Student: The target is the Thermoplasma protein TVG0468499.

Target sequence: MAEYKCYVCEKPVKTGEKFTFTKKGSVHYDCFIADKRNKLGEEKLENLRVLSILLDSNLQNLVNVLGVPADSPELAEIKRQNIQSIEKMAGDITRKIEEL

Starting nanobody: QVQLVESGGGLVQPGGSLRLSCVASGFTFSTYVAAIEGWFRQAPGKEREGLSRIVVGSGGTTSYSDSVKGRFTISRDNAKNTVYLQMNSLKPEDTAVYYCAREVAYVAAPEEYFYWGQGTQVTVSS

Co-folded model of the target and the binder:
């Protein structure tokens, strides 16, 4: 099965790494932010700084939630709902960064 | 409640075709959520094998294992919350239980964290 490949650095996305998706494909979180920073005018750099912190915090939360054992059906459903909410927010923030 | 339900399996002769469906419920999809859904199979006595993957929200980027590339096609209908696997030129070695899975997006995670369906049997035999 093919790995996800970052469209910025052309290296694979490895297990445990943070990444996102744009119209260009898969991209490491760090690569996404660095690439965007290089293309923005100074008037938008503060917006990027804030949105990047929000995205990183959201992705770190996903890492943390994935590591929570949930052995009962009830706890597994709560975990699933949390993962779904985090994924939705990651997508929304990614879109906002793309629109800068 | 999250559920993935596979359908479309059955008995087929070598050289035949089948189309598997995977209907997801309990998910809300948006343009900005990358949903990664894949097809896997497990034959008796073998390890589970990843076959194909599709990414929602990035134009439907797909990938395939070498064992099925050129014969199987993954696709998605977002309005129906359904992922398909079109299987052509089926061979006896394609006999297996076929599973769909919703992968975790935004962090690359091991398979034990995926949401798995219960599977549908495909048997390729004369």
């Amino acid at each position: 099965m093919a790995e996800y490949k970052c469209y910025v650095c052309e290296k694979p996305v490895k297990t445990g790494e943070k990444f996102t998706f744009t119209k260009k494909g898969s991209v490491h979180y760090d690569c996404f932010i660095a690439d965007k920073r290089n293309k923005l005018g100074e008037e938008k750099l503060e917006n990027l700084r804030v949105l990047s912190i929000l995205l990183d915090s959201n992705l770190q939360n996903l890492v943390n939630v994935l590591g929570v054992p949930a052995d009962s059906p009830e706890l597994a459903e709560i975990k699933r709902q949390n993962i779904q909410s985090i994924e939705k927010m990651a997508g929304d923030i990614t879109r906002k960064i793309e629109e800068l | 409640q999250v559920q993935l339900v596979e359908s479309g399996g059955g008995l087929v002769q070598p050289g035949g075709s089948l189309r598997l469906s995977c209907v997801a419920s309990g998910f809300t999809f948006s343009t900005y959520v990358a949903a990664i859904e894949g097809w896997f199979r497990q034959a008796p006595g073998k390890e589970r094998e990843g076959l194909s993957r599709i990414v929602v929200g990035s134009g439907g980027t797909t990938s395939y294992s070498d064992s099925v590339k050129g014969r199987f096609t993954i696709s998605r209908d977002n309005a129906k919350n359904t992922v398909y696997l079109q299987m052509n030129s089926l061979k006896p070695e394609d006999t297996a239980v076929y599973y769909c899975a919703r992968e975790v997006a935004y962090v690359a995670a091991p398979e034990e964290y995926f949401y798995w369906g219960q599977g549908t049997q495909v048997t390729v035999s004369s």

Tutor: Every structure and binding effect we discuss is predicted by computation rather than measured.

Student: Does Y106→L + V107→K cost us any binding?

Tutor: Yes, a great deal is predicted to be lost. In the parent, our best design so far, CDR3 residue Y106 packs against target T20, L59, E87, A90 and G91, while V107 meets target L62, V63 and L66. The mutant has no reliable pose, plausibly because it removes a ring and puts charge on a hydrophobic patch.

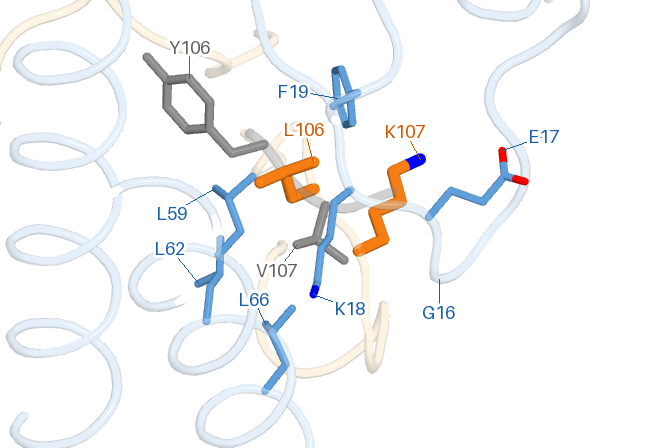
Y106→L + V107→K on the parent's pose near target F19, L59, L62 and L66, with old side chains gray, new ones orange and target residues blue. Only one of the repeated predictions is pictured each time, with dashes for its possible hydrogen bonds; only those that persist from model to model count as bonds in the text.

Student: Is A34→G + A108→G beneficial, detrimental or neutral?

Tutor: Strongly detrimental, as modelled. A34 in CDR1 rests on target F21; A108 in CDR3 rests on target T15 and forms backbone hydrogen bonds with G16 and E17. Both glycines only graze the target, perhaps because losing the methyl groups also loosens the loops.

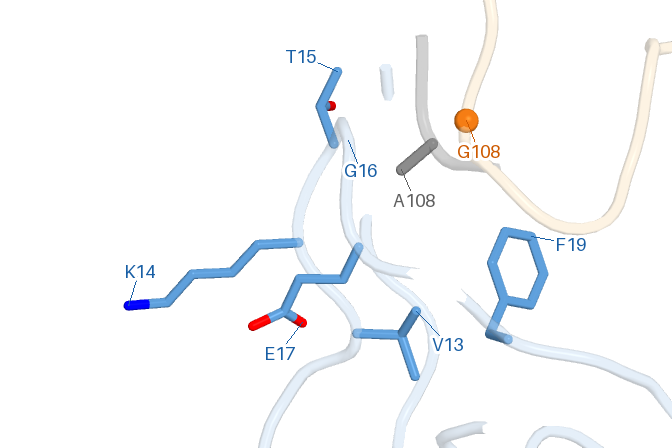
A108→G beside target T15, G16 and E17.

Student: Should I worry about Y106→H + A109→F?

Tutor: Yes, binding is predicted to worsen sharply, with no dependable pose. Histidine is smaller and more polar than tyrosine, and phenylalanine adds bulk where A109 skims target T15 and L66. Either could be responsible.

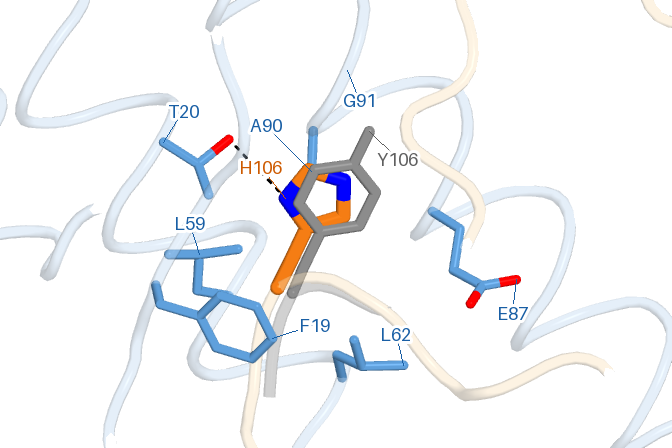
Y106→H among target T20, L59, E87 and A90.

Student: Does T28→N + Y106→M make a better or worse binder?

Tutor: A much worse one, by prediction. Methionine keeps the backbone hydrogen bond to target F19 and touches F21, L59 and A90, but gives up T20, E87 and G91. A flexible chain may fill this site less well than a ring. In CDR1, N28 loses a faint contact with target Q84.

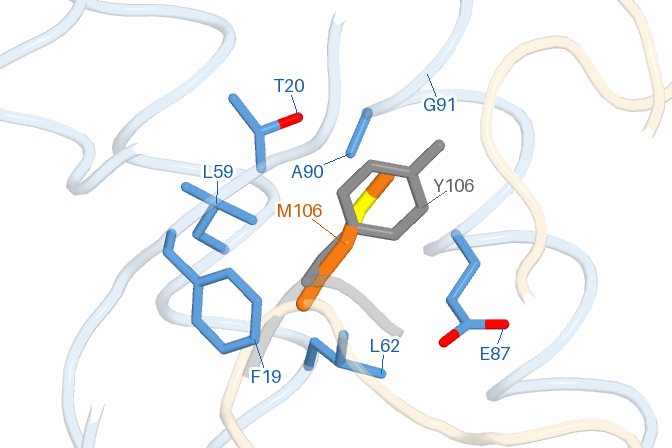
Y106→M among target F19, L59 and A90.

Student: Would V33→Y + P110→L lose grip on the target?

Tutor: No, its predicted grip stays about the same. Y33 in CDR1 lies against target E87 and K88, as valine does, and L110 in CDR3 takes over proline's contact with target T15. The parent stays.

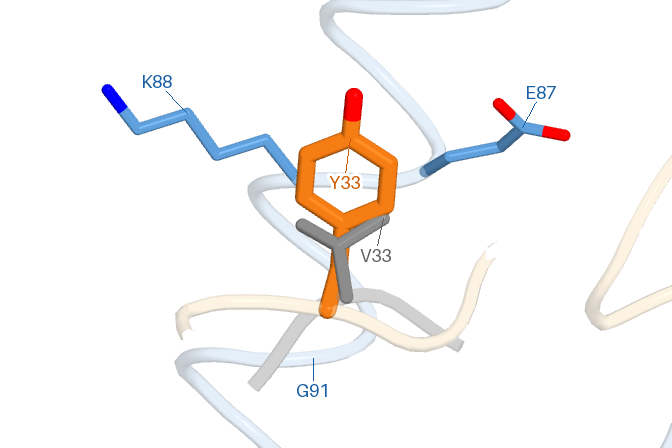
V33→Y beside target E87, K88 and G91.

Student: How's binding affected by Y106→I + V107→F?

Tutor: Very negatively in the model, which finds no convincing pose. Branched isoleucine may fit poorly in the ring's place by target L59 and A90, and phenylalanine may crowd valine's spot against L62 and L66.

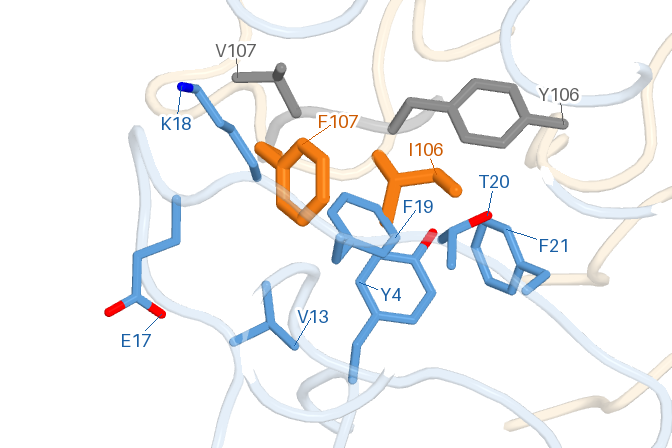
Y106→I + V107→F on the parent's pose, near target K18, F19 and T20.

Student: Does Y106→V alone cost us anything?

Tutor: Yes, predicted binding falls steeply, and no pose is trustworthy. This single change shows that position 106 matters in itself. Valine is probably too short to bridge target T20 and the helical residues L59 and A90.

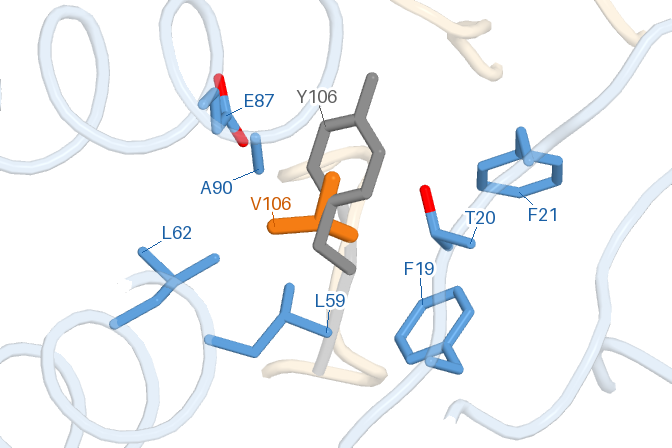
Y106→V among target T20, L59 and A90.

Student: Which label fits V33→Y alone: beneficial, detrimental or neutral?

Tutor: Beneficial, by prediction, so this mutant becomes the parent. The contacts don't explain why: position 33 still meets target E87 and K88, and framework F40 loses target M1. The comparison suggests that P110→L offsets this benefit in the earlier pair.

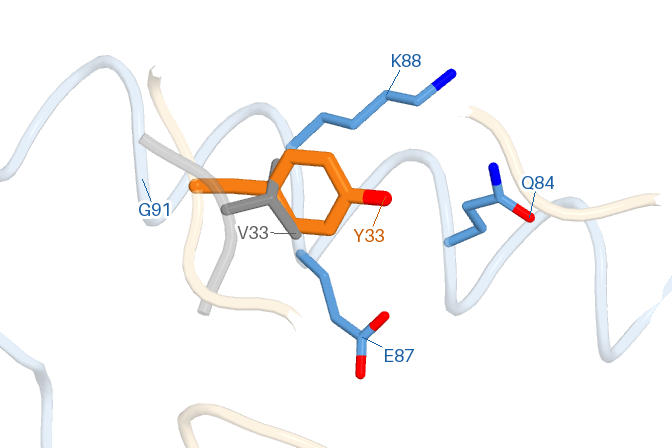
V33→Y near target Q84, E87 and K88.

Student: I'm worried F27→S + A105→W might wreck binding. Should I be?

Tutor: Yes, expect far weaker binding, without a reliable pose. F27 in CDR1 only brushes target R80 and Q84, whereas A105 in CDR3 hydrogen-bonds through its backbone to target E87. Tryptophan may not fit so close in, though losing F27 could also unsettle CDR1.

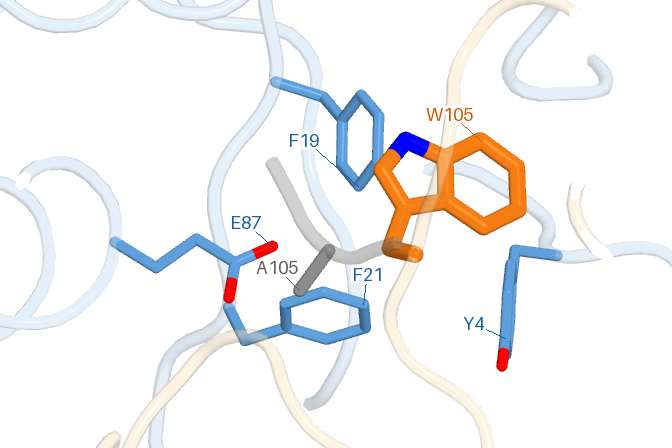
A105→W near target Y4, F19, F21 and E87.

Student: Is the binder better or worse with S58→G + V107→A?

Tutor: Far worse, as computed, and its pose is uncertain. S58 in CDR2 hardly reaches the target, but V107 packs against target G16, L62, V63 and L66. Shrinking that hydrophobic contact seems the likelier cause, though it isn't isolated.

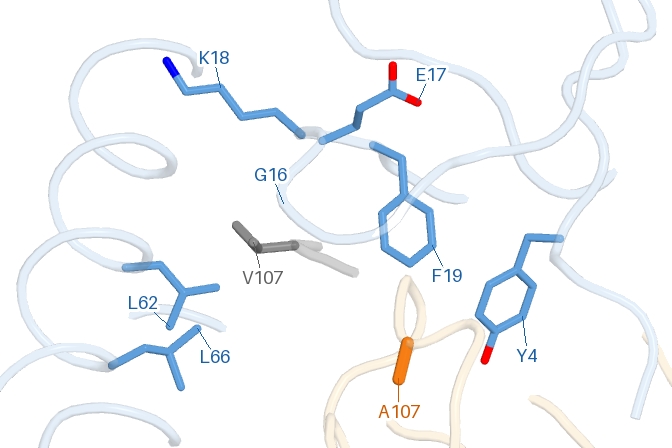
V107→A on the parent's pose, near target G16, L62 and L66.

Student: Would T31→D + E103→G loosen the grip?

Tutor: No, it is predicted to tighten, and both changes join the parent. D31 in CDR1 just reaches target K88, while G103 in CDR3 gives up a hydrogen bond to target Y4 and grazes E87. Binder Y33 shifts from target K88 onto G91, T94 and R95, although I36 loses target Y4 and Y106 loses its backbone bond to F19. Removing a negative charge near target E87 may help, but neither change is tested alone.

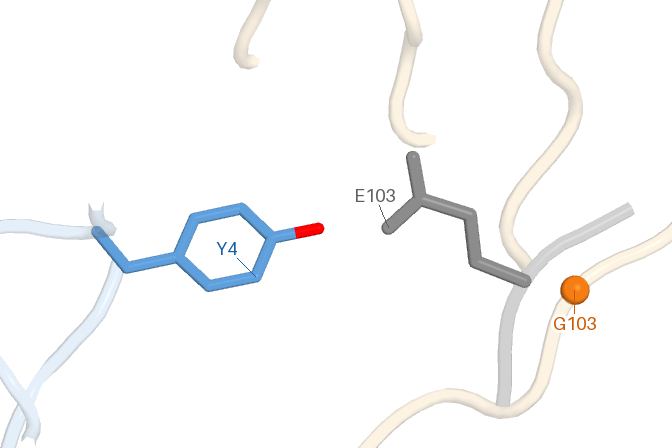
E103→G beside target Y4.

Student: What do Y33→G + F114→E do to binding?

Tutor: They weaken it greatly in the prediction. The parent's Y33 lies along target G91, T94 and R95 and hydrogen-bonds to E98, while F114 in CDR3 covers target R80, I83 and Q84. Both patches are essentially lost, and new hydrogen bonds to target Y4 and T20 apparently cannot compensate.

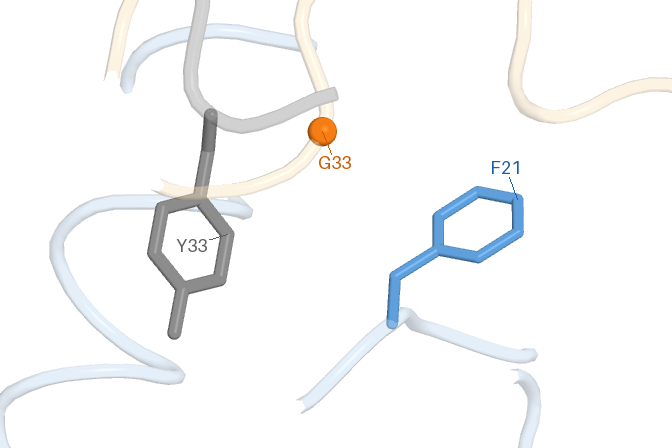
Y33→G with target F21, the parent laid onto the mutant's pose.

Student: Is there a cost to Y32→I?

Tutor: Yes, a large predicted loss, with no settled pose. Y32 in CDR1 spreads over target Q84, E87 and K88. A flat ring probably covers that helix surface in a way isoleucine cannot.

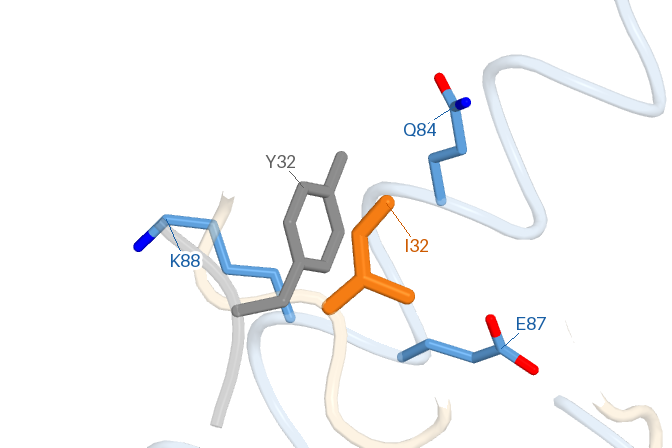
Y32→I beside target Q84, E87 and K88.

Student: How would you label A108→D?

Tutor: Highly detrimental, as modelled, leaving no credible pose. In this parent, A108 nestles against target V13 and F19. Aspartate would likely bury a charge against those nonpolar side chains.

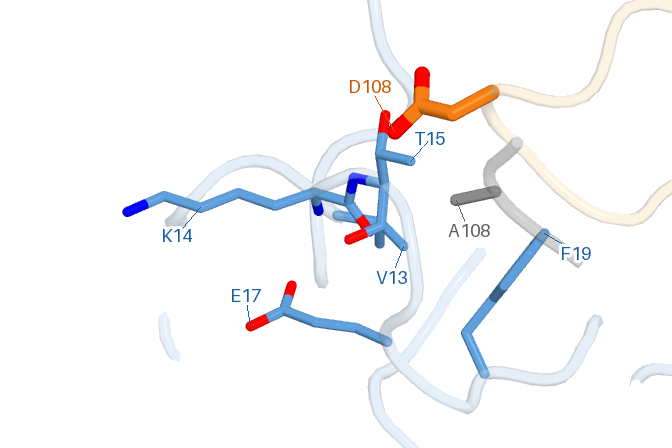
A108→D on the parent's pose, near target V13, E17 and F19.

Student: Should Y33→K + Y115→D concern me?

Tutor: Yes, binding is predicted to suffer badly. K33 forms a salt bridge with target E98 but loses the packing on R95. D115 in CDR3 forms one with target R80 but loses hydrogen bonds to E77 and Q84. Exposed charge pairs seem a poor trade for the tyrosines' contacts.

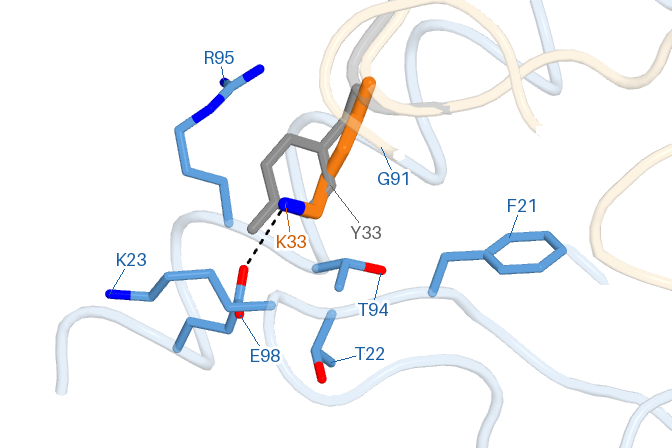
Y33→K near target G91, T94, R95 and E98.

Student: Could you assess whether Y33→G + E112→P gives a better or worse binder?

Tutor: A far worse one, by prediction. Glycine again abandons target T94, R95 and E98, and P112 in CDR3 loses a glancing contact with target L66. Two poor mutants sharing G33 point toward the missing ring, although proline could also distort CDR3.

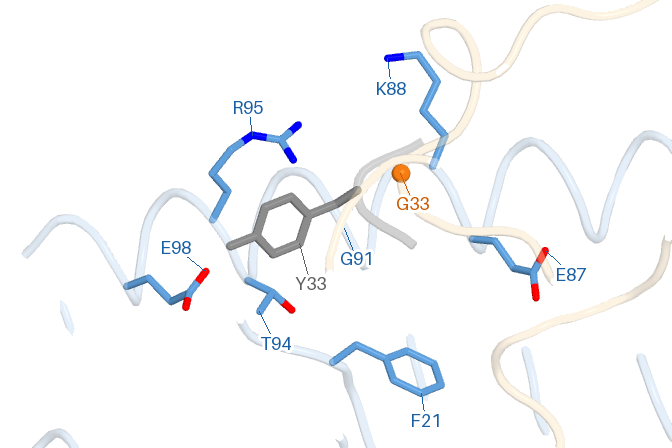
Y33→G near target G91, T94, R95 and E98.

Student: If R53→K + V107→P were made, would it lose grip?

Tutor: Yes, its modelled grip loosens drastically, with no clear pose. R53 in CDR2 packs against target M1 and Y4 and hydrogen-bonds to Y4 and the A2 backbone. Lysine may not reproduce that network, and proline may bend CDR3 away from target L62 and L66.

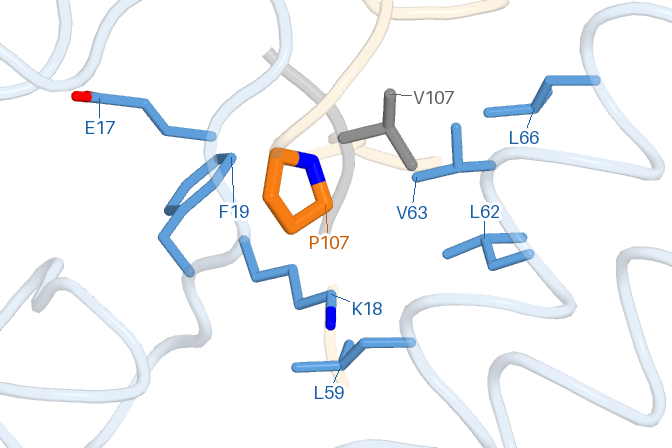
V107→P on the parent's pose, near target L62, V63 and L66.

Student: How does binding respond to Y106→F + E112→F?

Tutor: Positively, by prediction, making this the new parent. F106 keeps the ring's site, regaining target G91 and the backbone bond to F19. Where E112 only skims target L66, F112 packs against L66 and I83, a hydrophobic pair that should suit it better. Binder T61 also gains target Y4 and F21, while V104 loses target L62.

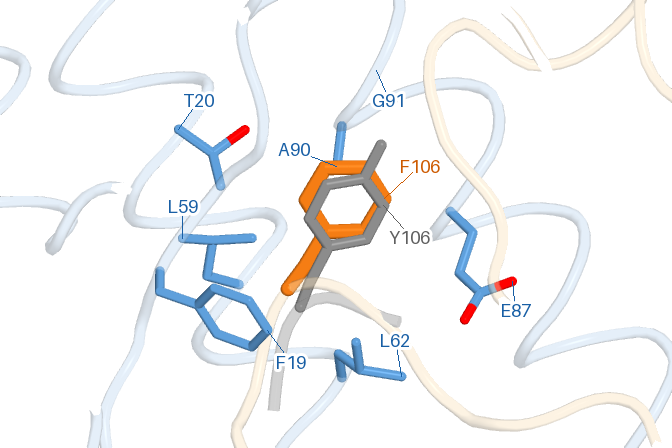
Y106→F among target F19, L59, A90 and G91.

Student: Does A35→I + F106→Y cost us anything?

Tutor: No, predicted binding holds about level, and the parent stays. Position 35 in CDR1 makes no lasting target contact with either residue, and both rings at 106 touch the same partners. That hints that the hydroxyl matters little and that the previous gain owes more to F112.

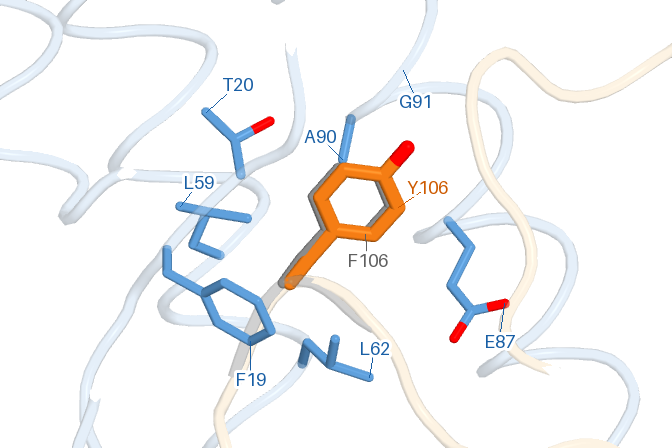
F106→Y among target F19, L59, A90 and G91.

Student: Which design comes out best overall?

Tutor: The one carrying T31→D + V33→Y + E103→G + Y106→F + E112→F. It is predicted to bind far better than the start, with a confidently modelled interface.

Its sequence: QVQLVESGGGLVQPGGSLRLSCVASGFTFSDYYAAIEGWFRQAPGKEREGLSRIVVGSGGTTSYSDSVKGRFTISRDNAKNTVYLQMNSLKPEDTAVYYCARGVAFVAAPEFYFYWGQGTQVTVSS

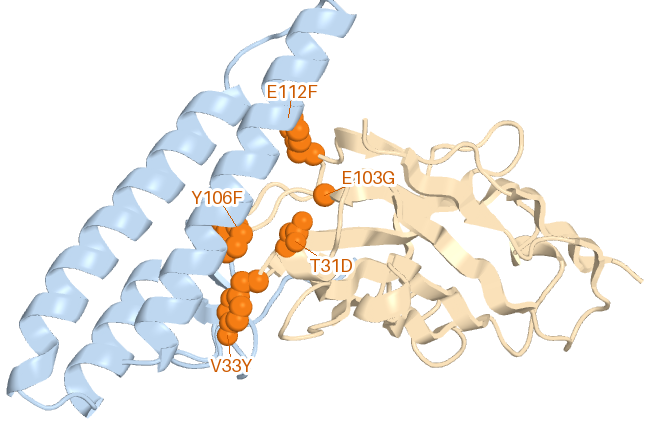
The final complex, with the target pale blue, the binder pale orange and side chains that differ from the start as orange spheres.

Student: So what does this target want from a binder?

Tutor: The predictions favor a largely hydrophobic CDR3: phenylalanine or tyrosine at 106 between target T20, L59 and A90, valine at 107 against target L62 and L66, and alanines at 105 and 108, where the backbone makes hydrogen bonds. They also favor rings along the target's helices, at binder positions 32, 33, 112, 114 and 115, with R53 holding the target's N-terminus.

They disfavor aliphatic residues at 106, isoleucine at 32 and aspartate at 108. Less certainly, since the evidence comes from paired changes, they argue against bulk at 105, replacing V107, and trading the interface rings for glycine or charged side chains.